The starting design is an antibody Fv modelled against the large ribosomal subunit protein eL22 from Hemiselmis andersenii. It sits across a patch of short helices and loops, with the middle of the interface occupied by CDR-H3. Every structure and outcome here comes from a prediction model, and no binding has been measured experimentally.

Target: MPPVKKGAPVKGKAGQKGKKSTLKFYLDCTTAETDSILDVSNFEKYLKENIKVMGKAGNLGDAVVVGKEKSKITVTSEMAFSKRYLKYLAKKYLKKHQMRDFLRVVSTNKSTYELKYYHIEQNDADEDSE

Starting design: VH: QVQLQHSGGGLEQPGGSLRISCAASGFTFSDYSMSWVRQAPGKGLQWVSTISSSGGYTHYADSVRGRFTVSRDTSKNMVYLQMNSLRVEDTALYYCVKDQFLLFFWGQGTLVTVSS VL: DIQMTQSPATLSVSPGETVTLSCRASQSVKIFVAWYRHKAGQAPMILVSGASKRRSGAPARFSGSGYGTEFTLTITSLQSEDFAVYYCLQKYKGRTTFGQGTKVEVK

Structure prediction before any mutation:
Amino acid sequence: MPPVKKGAPVKGKAGQKGKKSTLKFYLDCTTAETDSILDVSNFEKYLKENIKVMGKAGNLGDAVVVGKEKSKITVTSEMAFSKRYLKYLAKKYLKKHQMRDFLRVVSTNKSTYELKYYHIEQNDADEDSE
Amino acid sequence: QVQLQHSGGGLEQPGGSLRISCAASGFTFSDYSMSWVRQAPGKGLQWVSTISSSGGYTHYADSVRGRFTVSRDTSKNMVYLQMNSLRVEDTALYYCVKDQFLLFFWGQGTLVTVSS
Amino acid sequence: DIQMTQSPATLSVSPGETVTLSCRASQSVKIFVAWYRHKAGQAPMILVSGASKRRSGAPARFSGSGYGTEFTLTITSLQSEDFAVYYCLQKYKGRTTFGQGTKVEVK
């Protein structure tokens, strides 16, 4: 969590009383879901079952919330949670379902990974461009 | 280790109905899509239907759409294919398949014969 | 349904030869194509997925290529177990279609 450097209201000052910041990450499955090659609800379930909190999988409590906004899976965390951990779990899911031949997990901004096809255009992109 | 036990095949007349089923074991059933693939005598393989792991999405070959219904019962590890308005061309050995996208794990199949 | 058309229907060749099998889709299926070898009395064996990625367990003599509507499987130095029926299949938008098969038989 970054500390608040000054009292300026980035709107984050209101309602925040020195508590840790909320982390939110996205896993954009739009292309794969639109093409019906990936079941996003199954993927969401996988993440709920496999994210470890305090070393234990399957019980997220209040610490981590996995949800879905259309074709994007959301992971909201009140605890330390790395974006790279989400990438690791996504790759593990794709391997389990024999999709690593087709799909890459590509960072598209600070908070978002996207599932992209292996393609000539995709082959020019750095997989770890975050 | 994947085991897919078929049942329900048999002889039926054109226009009739038949339900075939498949009991799955040796893997976490609720994690995977299941498909039906058939092979008519002397012919190649033909995909029939797929049901997603959640059961929320089903897909059908055009030749069976509107006549066949795929379903699953996760509590019993069962996949079903309800075949209505049967035609002679539906005669085939029907395979239940664990569907890992393009990688299939096959059962032994059950024979469905449609003849007058 | 997307049609997958294989050619030739039958190929008569000698062991040790190199062959190329073709598969054409009626519309683009991007890279969502696999190749299977099917020997009588056995389950089909996957050789290539993603149009060009050889699967673990498939011999190195198999290679695939293609994108969109045109796909090929090349077998270098045919072995005795390669005399079988070969299927291409696609799974674009959740719908699977097999080609009609190419029978590779001994000359």

Numbering runs sequentially along each chain. Antibody residues carry a VH or VL label, and unlabelled residues belong to the target.

In CDR-H3, VH F101 lies against I37 and F102, VH L102 also touches F102, and VH Q100 hydrogen bonds to the backbone of K96. In CDR-H1, VH D31 forms a salt bridge with K96 while sitting near the like charge of E49, and VH Y32 rests on H97. From CDR-H2, VH S53 and VH S54 hydrogen bond to D39. On the other side, VL I31 and VL F32 help cover F102, while VL K30 and VL R55 pair with D35 and D101 respectively.

The first mutant combines VL S49K, VL G50K and VL K53N, in and beside CDR-L2, and is computed to be neutral. The framework residue VL S49 hydrogen bonds to D101, and the lysine replacing it makes a salt bridge there and a hydrogen bond to Q98. However, VL R55 loses its own bonds to those same residues. Neither VL K50 nor VL N53 finds a steady partner, so the light touch on F102 and the packing on D101 from those positions disappear. One cation seems simply to take over from another, and the starting design remains the running best.

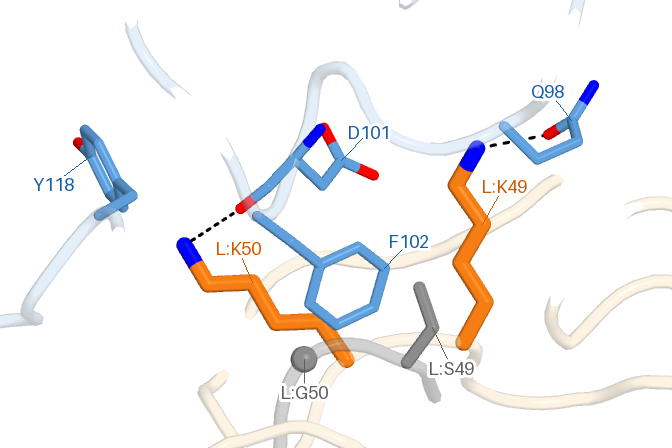
VL S49K and VL G50K near Q98, D101, F102 and Y118, with old side chains in gray, new ones in orange and target residues in blue. Only one of the repeated predictions is pictured each time, with dashes for its possible hydrogen bonds; the text goes by what most predictions agree on, which may be fewer bonds.

VH D31A, in CDR-H1, is disfavored by the calculation. The aspartate lies against K96 and pairs with its charge, whereas the alanine mutant has no reliable placement on the target. Removing an acid from beside E49 might sound helpful, but the salt bridge probably matters more than that repulsion. The aspartate stays.

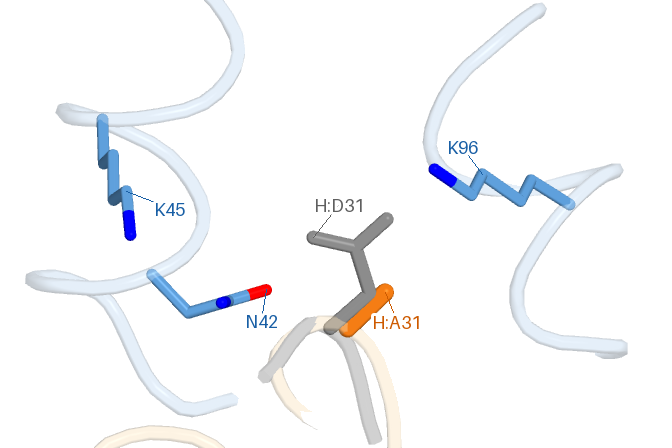
VH D31A with target residues N42, K45 and K96.

VL K30R, in CDR-L1, is computed to be favorable. The lysine pairs with D35 and rests on Y117, and the arginine keeps only the Y117 contact. Elsewhere, VL K53 gains a salt bridge with D101 as VL S49 loses its hydrogen bond to it. A flat guanidinium group can lie well against an aromatic ring, but these exchanges give no clear reason for the gain. This mutant becomes the running best.

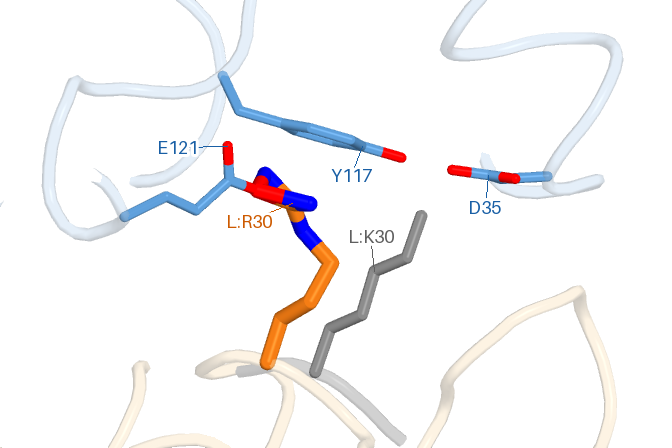
VL K30R with target residues D35, Y117 and E121.

Reversing the charge at that position with VL R30E is favored by the calculation. The glutamate gives up Y117 and only grazes H119. Farther away, VH H59 settles against S36 and VH F101 against M99, while VH S53 loses its hydrogen bond to N42. The benefit may come from a small shift of the whole Fv, since the glutamate itself does so little. Evidently a positive charge is not required here, and VL E30 is carried forward.

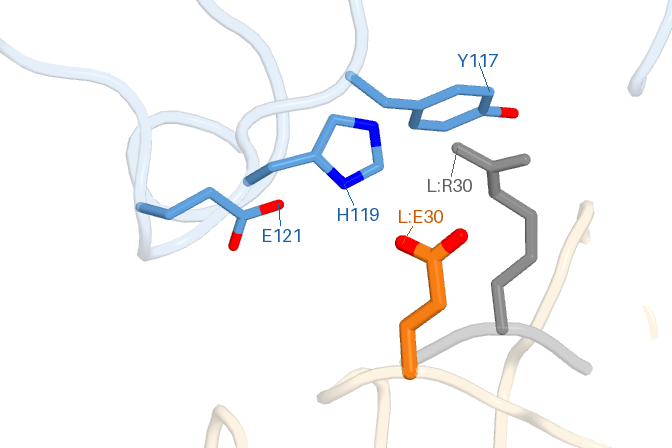
VL R30E with target residues Y117, H119 and E121.

The next mutant brings together VH G56S, VL E30R and VL I31N, and is computed to be favorable. In CDR-H2, VH S56 just reaches D39, where the glycine had no stable contact. The restored VL R30 now hydrogen bonds to the backbone of Y118, and VL N31 lies against F102 as the isoleucine did. VH F101 loses its contact with M99. The gain belongs to the set and does not show that arginine alone beats glutamate. All three mutations enter the running best.

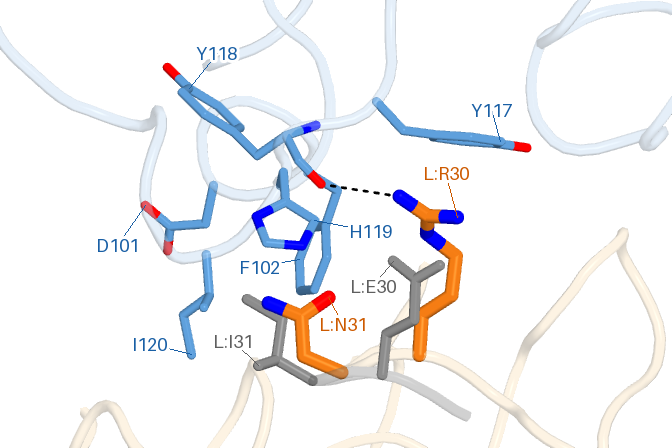
VL E30R and VL I31N with target residues D101, F102, Y117, Y118, H119 and I120.

With VL R55E, in CDR-L2, the calculation shows essentially no change. The arginine hydrogen bonds to Q98, and the glutamate has no lasting contact with the target. That bond apparently contributes little, as is common for polar contacts that compete with water. The running best keeps its arginine.

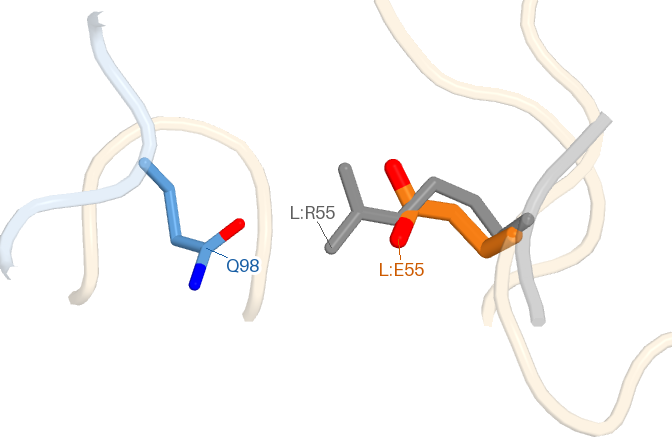
VL R55E with target residue Q98.

VH Y32R, in CDR-H1, is disfavored by the calculation. The tyrosine ring rests on H97, while the arginine hydrogen bonds to the backbone of K96. VH Q100 loses its own bond to that backbone, VH S30 loses a hydrogen bond to K45, and VH S53 comes away from N42. A new bond from VH D31 to N42 does not make up the difference. The arginine seems to displace an existing partner while sacrificing the ring packing, so the tyrosine is retained.

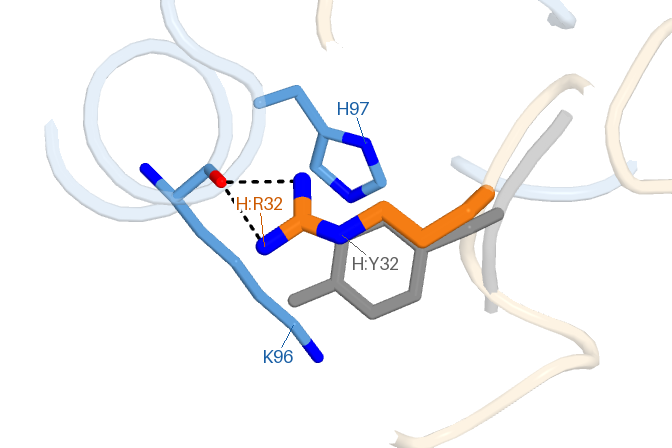
VH Y32R with target residues K96 and H97.

VL G50D, in CDR-L2, is computed to be strongly unfavorable. The glycine only brushes F102, but the aspartate presses against both F102 and D101, putting two negative charges together. In VH, Y57 trades its hydrogen bond to the S36 backbone for one to E33, and Q100 of that chain gains contact with H97. Charge repulsion is a likelier cause than size alone, because lysine was tolerated at this position in the first mutant, albeit with other mutations. The glycine stays.

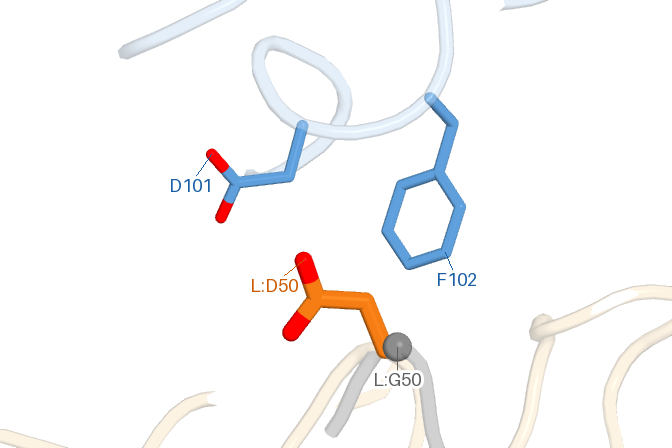
VL G50D with target residues D101 and F102.

The calculation disfavors VH S53T, a conservative mutation in CDR-H2. The serine hydrogen bonds to D39 and lies against N42, and the threonine keeps both interactions and adds a hydrogen bond to N42. Yet VH Y57 loses its packing on S36, and VL R30 loses its bond to the Y118 backbone. The extra methyl group may nudge the Fv out of position, so a residue can look better locally while the interface suffers. The mutation is dropped.

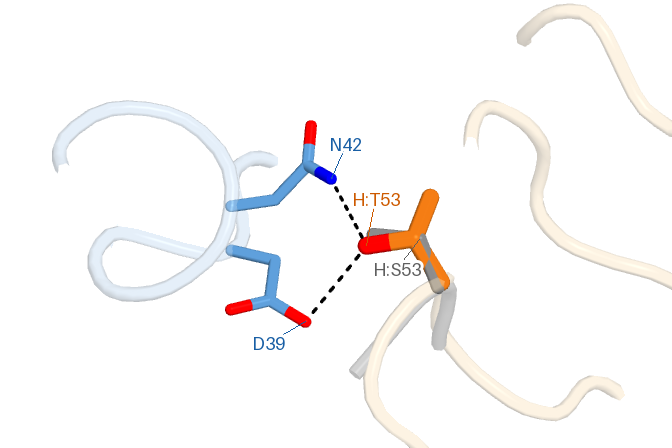
VH S53T with target residues D39 and N42.

VH L103N, in CDR-H3, is computed to be neutral. The leucine lies against Q98, and the similarly sized asparagine does the same while adding a hydrogen bond. VH F101 also regains M99. The new polar bond may only repay the cost of stripping water from the amide. The running best is unchanged.

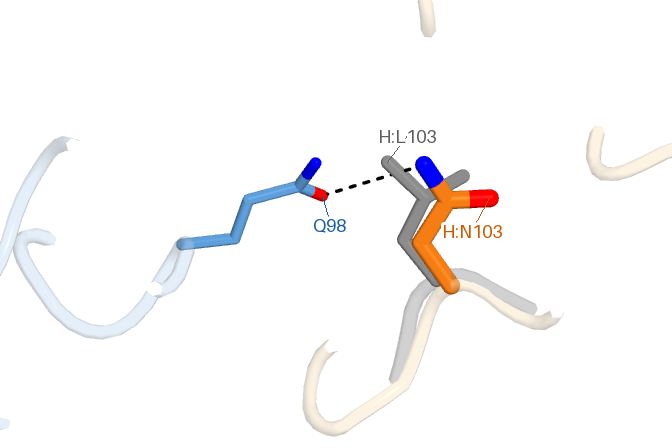
VH L103N with target residue Q98.

VH D31Y, back in CDR-H1, is strongly disfavored by the calculation. In the running best, the aspartate forms salt bridges with both K45 and K96. The tyrosine lies against these lysines and hydrogen bonds to E49, but cannot balance their charge, and VL R30 again loses the Y118 backbone. Together with the alanine result, this suggests that the position needs its negative charge, so the aspartate is kept.

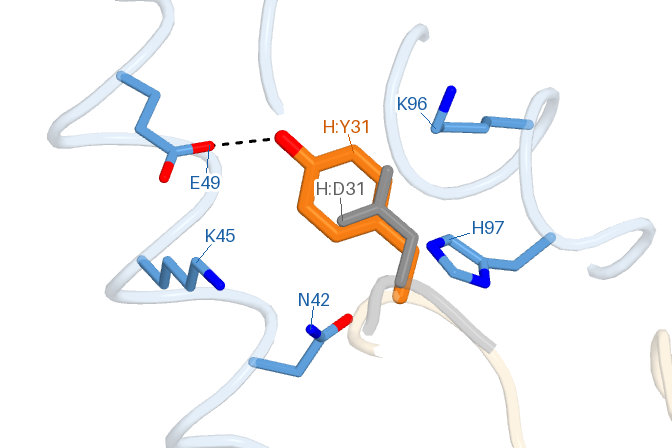
VH D31Y with target residues N42, K45, E49, K96 and H97.

A mutant carrying VH S54D and VH Y57R in CDR-H2, plus VL K91Y and VL T96Y in CDR-L3, is favored by the calculation. VH R57 forms a salt bridge with D39, replacing the tyrosine's contacts with S36. VH S52 and VH S53 lose their hydrogen bonds to D39, as does VH position 54, whose new aspartate sits close to that like charge. VL Y91 reaches I37, where the lysine had no steady contact, and VL position 96 has none before or after. VH S30 and VH D31 add hydrogen bonds from their backbones to K45 and N42 respectively, and VH Q100 gains H97. The salt bridge and the aromatic cover on I37 plausibly outweigh the acid pairing, but none is tested alone. All four mutations are carried forward.

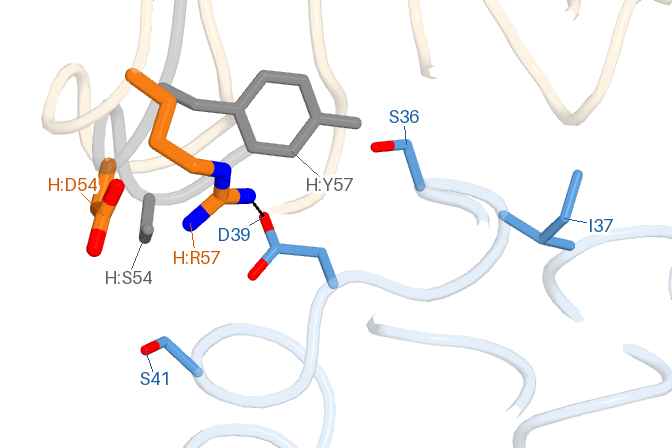
VH Y57R and VH S54D with target residues S36, I37, D39 and S41.

Combining VH S30N, VH Y32P and VH F101L is computed to be strongly unfavorable. In the running best, VH S30 hydrogen bonds to K45, VH Y32 rests on H97, and VH F101 spans I37, Q98, M99 and F102. The mutant cannot be placed with confidence, so its contacts are unknown. Proline could distort CDR-H1, and leucine offers less surface than phenylalanine, but the blame cannot be divided. None of these is kept.

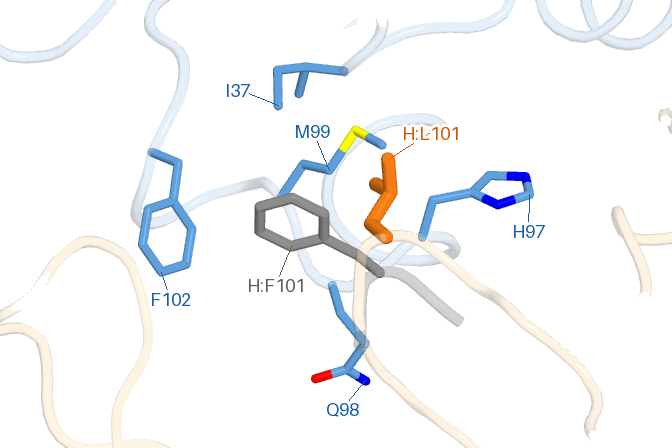
VH F101L, with the mutant laid onto the earlier design's pose, beside I37, H97, Q98, M99 and F102.

VH D31S, VH F101S and VL G50A together are strongly disfavored by the calculation. This mutant also lacks a dependable pose. It removes the acid between K45 and K96, strips the central ring from I37 and F102, and adds a methyl group where glycine skims F102. The first loss fits the earlier results at VH D31, though the others may contribute too. The running best stands.

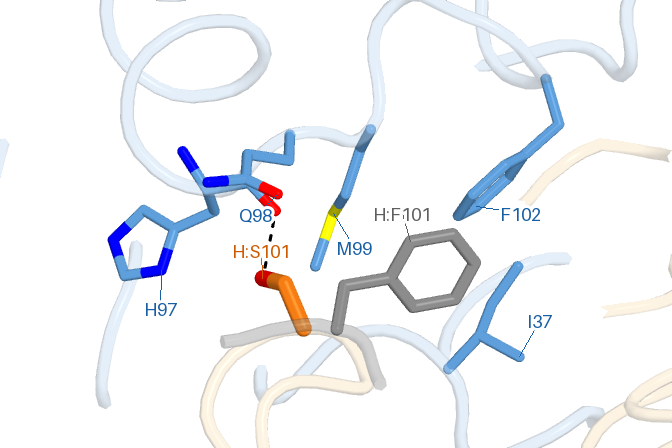
VH F101S with target residues I37, H97, Q98, M99 and F102.

The overall best design carries S54D, G56S and Y57R in VH, and K30R, I31N, K91Y and T96Y in VL. The calculation strongly favors it over the start and is confident in its interface.

Final design: VH: QVQLQHSGGGLEQPGGSLRISCAASGFTFSDYSMSWVRQAPGKGLQWVSTISSDGSRTHYADSVRGRFTVSRDTSKNMVYLQMNSLRVEDTALYYCVKDQFLLFFWGQGTLVTVSS VL: DIQMTQSPATLSVSPGETVTLSCRASQSVRNFVAWYRHKAGQAPMILVSGASKRRSGAPARFSGSGYGTEFTLTITSLQSEDFAVYYCLQYYKGRYTFGQGTKVEVK

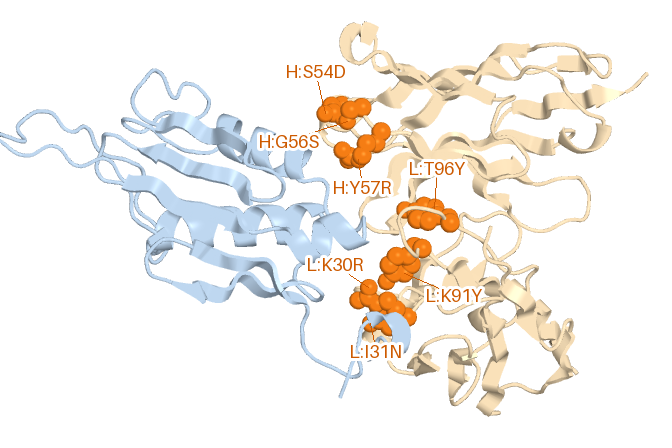
The whole final complex, with the target in pale blue, the Fv in pale orange and side chains that differ from the start as orange spheres.

For this target, the predictions favor an aromatic center with well-placed charges around it. VH F101 covers I37, M99 and F102, with VL F32 and VL Y91 also on I37, although these rings are never tested singly. The clearest preferences are for an acid at VH 31, between K45 and K96, and for tyrosine over arginine at VH 32, against H97. D39 and N42 are well served by serine at VH 53 and, as part of a combination, arginine at VH 57. VL R30 ends up paired with D35, but that position accepts either charge, and VL 55 and VH 103 also tolerate change. The predictions argue against an acid at VL 50 beside D101, extra bulk at VH 53, and trading an established salt bridge or ring contact for a new hydrogen bond.